This report covers a nanobody aimed at the bacterial large ribosomal subunit protein bL21, a component of the ribosome. The chemical problem is a mixed surface. Most of the site lies on strands, where greasy residues such as Val21, Ala34, Val66 and Leu101 sit among charged ones such as Glu64, Arg99 and Asp102. A binder must cover the greasy patches without leaving the charges and the polar backbone groups unanswered.

All structures and binding effects described here are computed predictions; none has been measured. Residues are numbered sequentially along each chain as shown, so the nanobody numbers do not follow an antibody scheme.

Target sequence: MEVYAIVDVGGHQLKIAPNSVLRVPRMSNEVGDAVGLDRVLILSNGKSVEVGKPYIEGKRLQAEVVRHGKEKKIVIFKKKRRKNYRRKKGHRQPFTEIRILDFPS

Starting nanobody sequence: QVQLVESGGGLVQPGGSLRLSCAASGSTSGIYLMGWYRQAPGEQRESVASMRSDGLAYYADSVKGRFTISRDNAKNTVALQMNSLKPEDTAVYYCHAISISGKRPASYWGQGTQVTVSS

Predicted starting complex, target first:
Amino acid sequence: MEVYAIVDVGGHQLKIAPNSVLRVPRMSNEVGDAVGLDRVLILSNGKSVEVGKPYIEGKRLQAEVVRHGKEKKIVIFKKKRRKNYRRKKGHRQPFTEIRILDFPS
Amino acid sequence: QVQLVESGGGLVQPGGSLRLSCAASGSTSGIYLMGWYRQAPGEQRESVASMRSDGLAYYADSVKGRFTISRDNAKNTVALQMNSLKPEDTAVYYCHAISISGKRPASYWGQGTQVTVSS
Repeated sequence: MEVYAIVDVGGHQLKIAPNSVLRVPRMSNEVGDAVGLDRVLILSNGKSVEVGKPYIEGKRLQAEVVRHGKEKKIVIFKKKRRKNYRRKKGHRQPFTEIRILDFPS
Repeated sequence: QVQLVESGGGLVQPGGSLRLSCAASGSTSGIYLMGWYRQAPGEQRESVASMRSDGLAYYADSVKGRFTISRDNAKNTVALQMNSLKPEDTAVYYCHAISISGKRPASYWGQGTQVTVSS
């Protein structure tokens, strides 16, 4: 049985494995900081699966902030040229990469 | 309440090797992660390698196959064997630790040790 968790980080539901690196919306934490992920929806330990209501109480995954960055420039030009489609062109979404340190047992 | 002391930095020619060492002291029972970051002038500090207390290691892509991290949990030490060094490895290398045994996880840093790979 697969070892994994489903977590909610910044409104995004993400499947993670031990030692995973995840890209999440930019966090204010500094590189090297430990952060806790306490919104754990599902946790599989390889033998059984625990499911939260909606979150598993008392479960917290620890993670390390490993870097911050911005996504590659995404330029989407639609054929519609109305001014209501005039967004900031060349927007790059800021992100934080975090690495999962442990899974709760 | 964790102190980290690095050693082993220095000047080396391209293709050479260095071994960094770091010892943790103080309230060490809760240390879960030990590892190394580096920072070149004008750059963001970046993760190089780390090892969990159970021996699971992580390496940055830029160092895989060249660097080897090892850890002695009984002595609370971590070492980084750096082989096939390149000029782009030039940086201050910082020992790093994360403790998760307390009420709040905590991150600790050494003072750093300079590694210079002359071109």

In the starting model, all three CDR loops and part of the framework touch the target. Each design below changes one nanobody residue in the best design so far, which at first is this starting sequence.

### Leu56 to serine

This design places serine in place of Leu56, in CDR2. The mutation is predicted to diminish binding, and the starting sequence stays the best design so far. Leu56 packs against the target's Asn19. With serine, the model gives no dependable placement of the side chain. A likely reason is that serine is too small to replace the surface leucine covers.

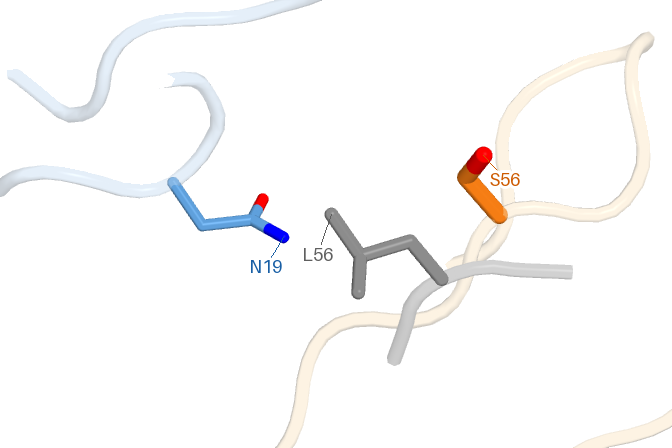
Serine in place of the nanobody's Leu56, near target residue Asn19, with the old side chain in gray, the new one in orange and the target in blue. Here and below, any dashes link polar atoms that lie close in one sampled model; the text counts only contacts that most of the models share.

### Ser107 to glutamate

Here the mutation is glutamate in place of Ser107, in CDR3. It is predicted to diminish binding greatly, so the starting sequence is kept. The Ser107 side chain hydrogen-bonds to the backbone of the target's Gly32. No trustworthy pose emerges for the glutamate, so the fate of that bond is uncertain. The larger, negatively charged side chain probably does not suit a spot that serine fills.

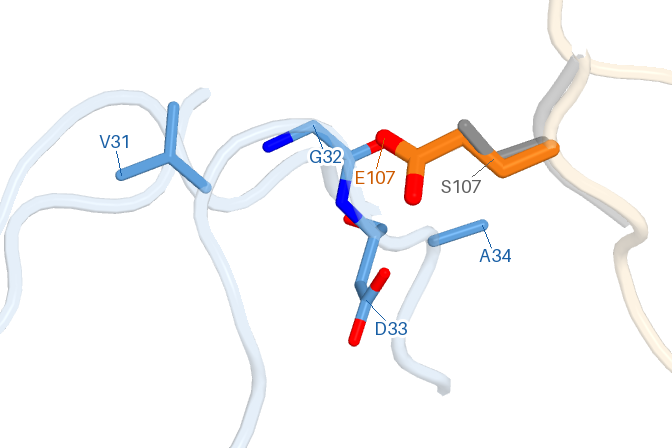
Glutamate in place of the nanobody's Ser107, laid onto the earlier design's pose, near target residues Val31, Gly32, Asp33 and Ala34.

### Ile100 to arginine

This design has arginine in place of Ile100, in CDR3. The mutation is predicted to boost binding, and it is carried forward. Ile100 packs on the target's Gln62, a polar partner for a greasy side chain. Arg100 instead forms a salt bridge with the target's Asp102. Elsewhere, the nanobody's Ser47 now packs on the target's Val66. The pairing of opposite charges probably accounts for much of the gain.

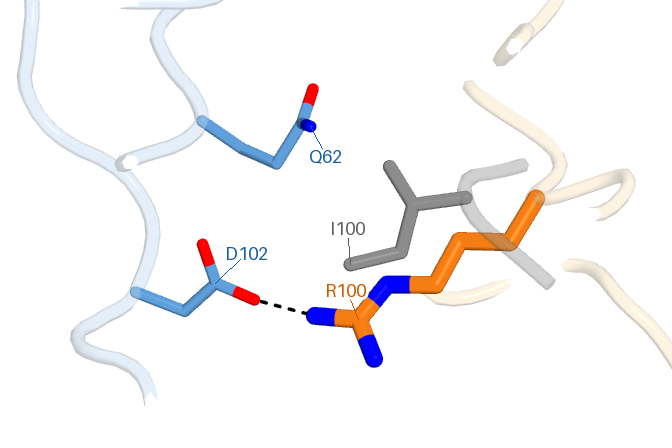
Arginine in place of the nanobody's Ile100, with target residues Gln62 and Asp102.

### Tyr58 to glutamate

Glutamate in place of Tyr58, in CDR2, is the next mutation. It is predicted to diminish binding by a large margin, and the best design so far, with Arg100, is unchanged. Tyr58 packs on the target's Val21 and Arg99. Glutamate could in principle pair with Arg99, but the model shows no reliable position for it. The loss of a broad aromatic side chain beside Val21 may be what costs most.

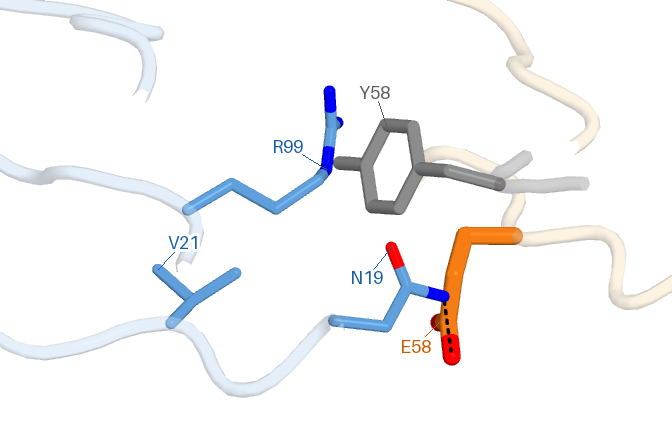
Glutamate in place of the nanobody's Tyr58, near target residues Asn19, Val21 and Arg99.

### Leu56 to serine, with Arg100 present

This design repeats serine in place of Leu56, now alongside Arg100. Again the mutation is predicted to diminish binding, and leucine is retained. Leu56 still packs on the target's Asn19, whereas Ser56 makes only fleeting contact with it. The result agrees with the earlier test, and the same inference holds: serine offers too little side chain here.

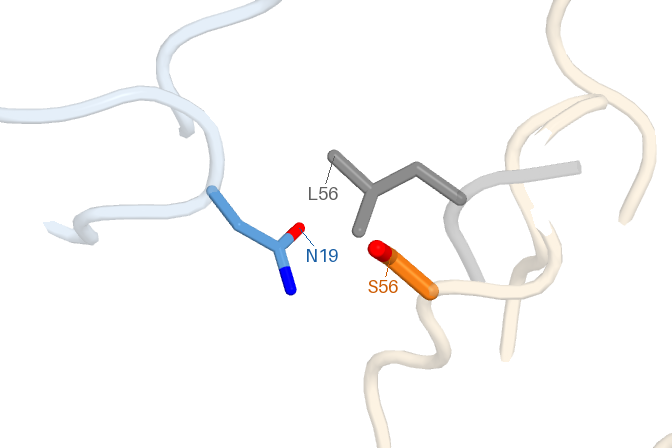
Serine in place of the nanobody's Leu56 in the design carrying Arg100, near target residue Asn19.

### Ile98 to alanine

The mutation is alanine in place of Ile98, in CDR3. Its effect is predicted to diminish binding severely, and isoleucine stays. Ile98 packs on the target's Ala34 and on Glu64. The model cannot place Ala98 with any confidence. Alanine is also greasy but much smaller, so lost bulk is the likely fault.

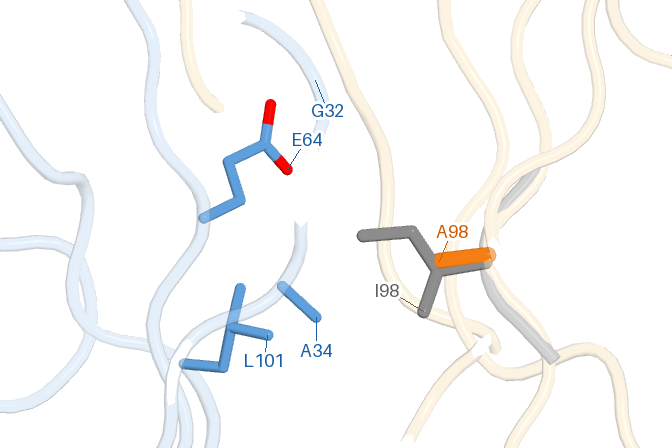
Alanine in place of the nanobody's Ile98, near target residues Gly32, Ala34, Glu64 and Leu101.

### Leu33 to asparagine

Asparagine takes the place of Leu33, in CDR1. The mutation is predicted to boost binding and joins Arg100 in the best design so far. Leu33 packs on the target's Leu101. Asn33 gives up that greasy contact and hydrogen-bonds to the target's Glu64 and Arg99. A polar side chain probably suits these two charged neighbors better than leucine does.

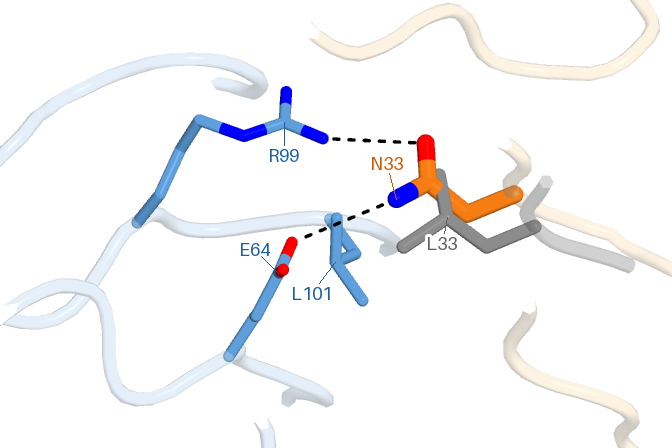
Asparagine in place of the nanobody's Leu33, with target residues Glu64, Arg99 and Leu101.

### His96 to tyrosine

In this design, tyrosine stands in place of His96, in CDR3. The mutation is predicted to diminish binding heavily, so histidine remains. The His96 side chain hydrogen-bonds to the backbone of the target's Gly32 and packs on Gly32 and Glu64. Tyr96 keeps to Glu64, with both a hydrogen bond and packing, but loses Gly32. The nanobody's Asn33 and Ile98 gain packing on the target's Leu101, which evidently does not compensate. Losing the Gly32 contacts is the likeliest cause.

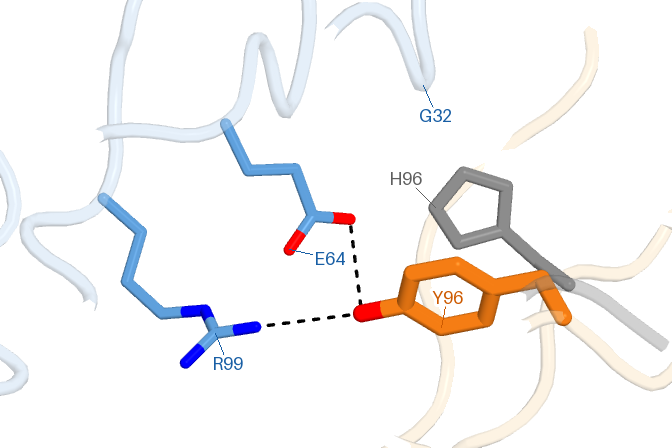
Tyrosine in place of the nanobody's His96, with target residues Gly32, Glu64 and Arg99.

### Arg104 to valine

Valine in place of Arg104, in CDR3, is tested next. Binding is predicted to stay about the same, and the mutation is not carried forward. Arg104 sits close to the target's Arg60, which has the same charge. Val104 removes that clash of charges but finds no lasting contact of its own. The repulsion is therefore probably weak.

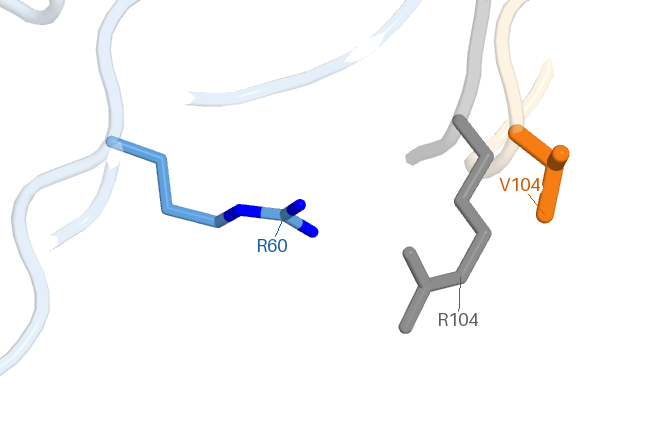
Valine in place of the nanobody's Arg104, near target residue Arg60.

### Ser50 to isoleucine

This design puts isoleucine in place of Ser50, in CDR2. The mutation is predicted to diminish binding strongly, and serine is kept. The Ser50 side chain hydrogen-bonds to the target's Arg99; Ile50 can only pack on it. The nanobody's Ser47 gains a backbone-to-backbone hydrogen bond with the target's Val66, while Tyr37 no longer packs on Glu64. Replacing a polar partner of Arg99 with a greasy one is a plausible reason for the drop.

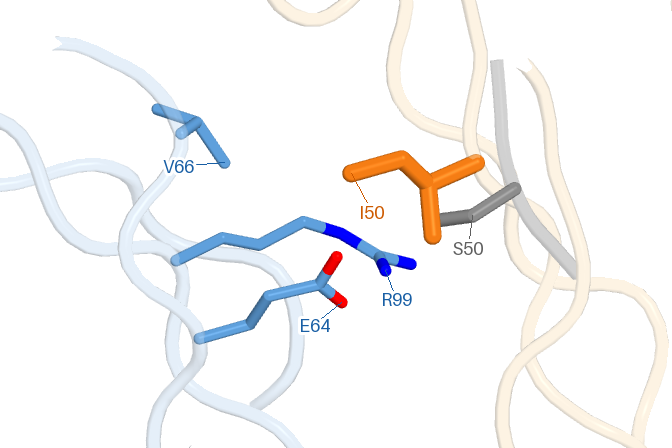
Isoleucine in place of the nanobody's Ser50, with target residues Glu64, Val66 and Arg99.

### Arg52 to tyrosine

Here tyrosine is in place of Arg52, in CDR2. Once more the mutation is predicted to diminish binding greatly, leaving the best design so far as it was. The Arg52 side chain hydrogen-bonds to the backbone of the target's Leu101. The tyrosine has no well-defined pose, so the contacts alone do not explain the size of the loss. Tyrosine can also hydrogen-bond, but its different shape may not fit.

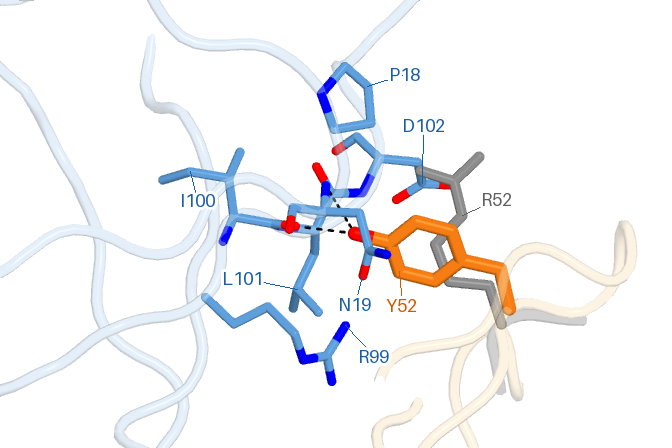
Tyrosine in place of the nanobody's Arg52, near target residues Pro18, Asn19, Arg99, Ile100, Leu101 and Asp102.

### Tyr58 to valine

The mutation is valine in place of Tyr58. It is predicted to diminish binding markedly, and tyrosine stays. Tyr58 packs on the target's Arg99; Val58 packs on Arg99 and also on Asn19. Other contacts weaken, however: the nanobody's Tyr37 no longer packs on Gly32, and the backbone of Ala57 loses its hydrogen bond to Asn19. Valine is smaller and not aromatic, which probably matters here, as it may have with glutamate.

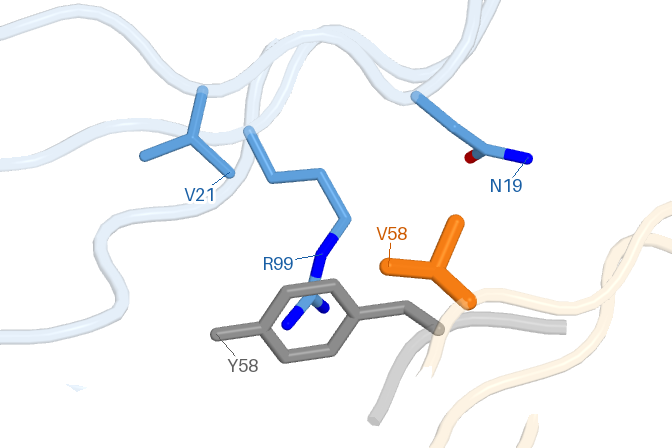
Valine in place of the nanobody's Tyr58, with target residues Asn19, Val21 and Arg99.

### Arg104 to tryptophan

Tryptophan in place of Arg104 is the mutation here. Predicted binding is essentially unchanged, and arginine is retained. As with valine, the like charge near the target's Arg60 is gone. Trp104 makes only marginal contact with Arg60 despite its size, which suggests that this position lies at the fringe of the interface.

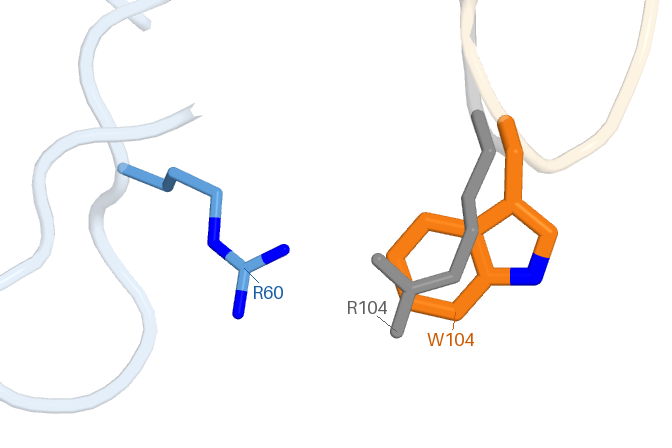
Tryptophan in place of the nanobody's Arg104, near target residue Arg60.

### Asn33 to arginine

This design has arginine in place of Asn33, the CDR1 residue that was leucine at the start. The mutation is predicted to diminish binding by a wide margin, and asparagine stays. Asn33 hydrogen-bonds to the target's Glu64 and Arg99. Arg33 has no settled position in the model. Its bulk, or its positive charge near Arg99, may be the obstacle.

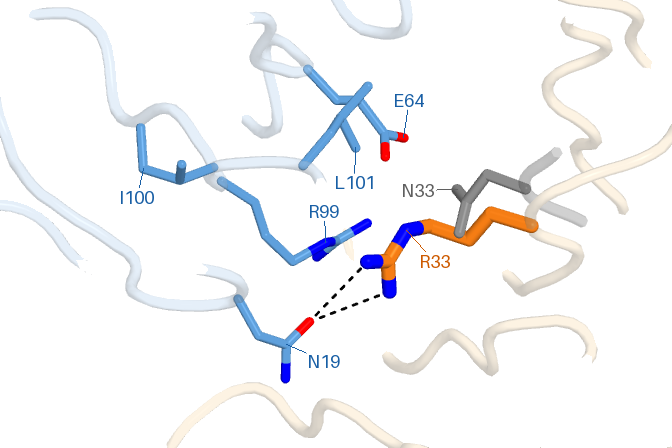
Arginine in place of the nanobody's Asn33, near target residues Asn19, Glu64, Arg99, Ile100 and Leu101.

### Asn33 to serine

Serine replaces Asn33 in this design. Binding is predicted to hold level, so asparagine is kept. Ser33 retains the hydrogen bond to the target's Arg99 but drops the one to Glu64. Meanwhile the nanobody's Ser47 gains a backbone-to-backbone hydrogen bond with Val66, and Ile98 packs on Leu101. These gains may offset the lost bond.

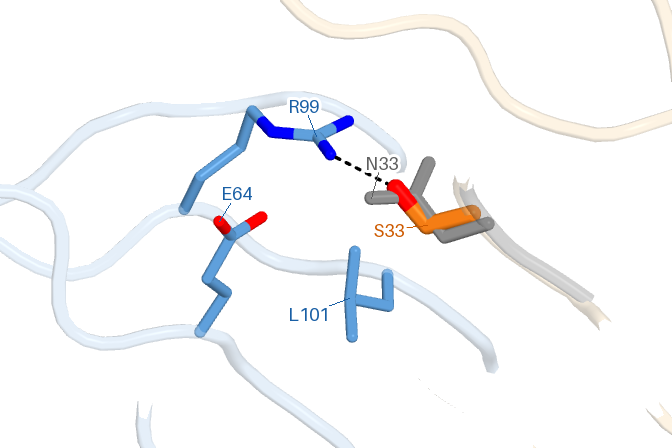
Serine in place of the nanobody's Asn33, with target residues Glu64, Arg99 and Leu101.

### Ile98 to leucine

Leucine in place of Ile98 is the mutation in this design. It is predicted to boost binding and is carried forward. Leu98 packs on the target's Ala34 and Glu64, just as Ile98 does, so its own contacts do not explain the gain. Around it, Ser47 gains a backbone-to-backbone hydrogen bond with Val66, Arg52 packs on Leu101, and the backbone of Leu56 hydrogen-bonds to Arg99. Tyr32 loses its packing on Leu101, and Tyr37 its packing on Glu64. The altered side-chain shape may allow a better overall fit.

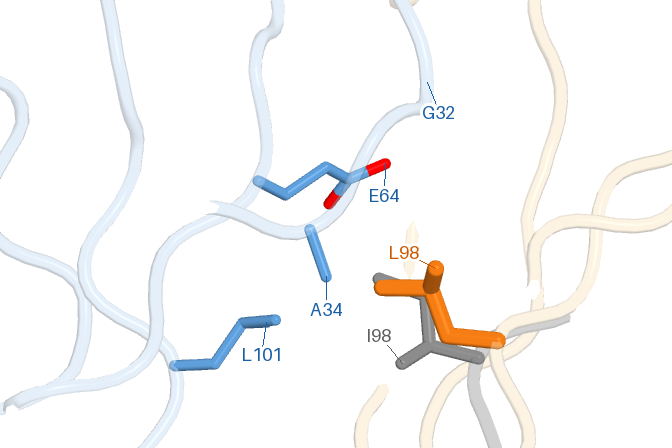
Leucine in place of the nanobody's Ile98, with target residues Gly32, Ala34, Glu64 and Leu101.

### The best design

The best design overall is this last one, which combines Asn33, Leu98 and Arg100. It is predicted to bind far better than the starting sequence, and its modelled interface is confident.

Final nanobody sequence: QVQLVESGGGLVQPGGSLRLSCAASGSTSGIYNMGWYRQAPGEQRESVASMRSDGLAYYADSVKGRFTISRDNAKNTVALQMNSLKPEDTAVYYCHALSRSGKRPASYWGQGTQVTVSS

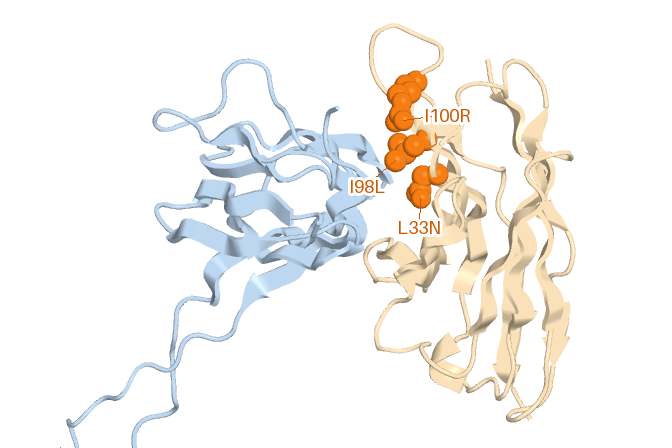
The whole final complex, with the target in pale blue, the nanobody in pale orange and the side chains that differ from the start as orange spheres.

### What this target wants from a binder

The predictions favor a binder that matches each part of this mixed surface with its own chemistry. Near the target's Glu64 and Arg99, position 33 favors a small polar side chain: asparagine and serine do about equally well, leucine is weaker and arginine much weaker. Position 50 favors serine, which can hydrogen-bond to Arg99, over isoleucine.

Greasy bulk still matters. Position 98, against Ala34 and Glu64, favors leucine over isoleucine, and alanine is a poor choice. Position 56 favors leucine over serine beside Asn19. Position 58 favors tyrosine over both glutamate and valine, so a large aromatic side chain seems to suit the area around Val21 and Arg99.

At position 100, arginine is favored over isoleucine, probably because it can pair with Asp102. Several side chains that reach the target's backbone are best left alone: His96 and Ser107 at Gly32, and Arg52 at Leu101. The replacements tested there, tyrosine, glutamate and tyrosine respectively, are all predicted to be costly. Position 104 appears tolerant, since valine and tryptophan change little.

The things to avoid are shrinking the greasy contacts, putting a greasy side chain where Arg99 has a hydrogen-bonding partner, and adding bulk or charge where a small side chain already fits. Tyr37, Pro105 and Trp109 also touch the target in the final model, but no mutation tests them, so their importance remains open.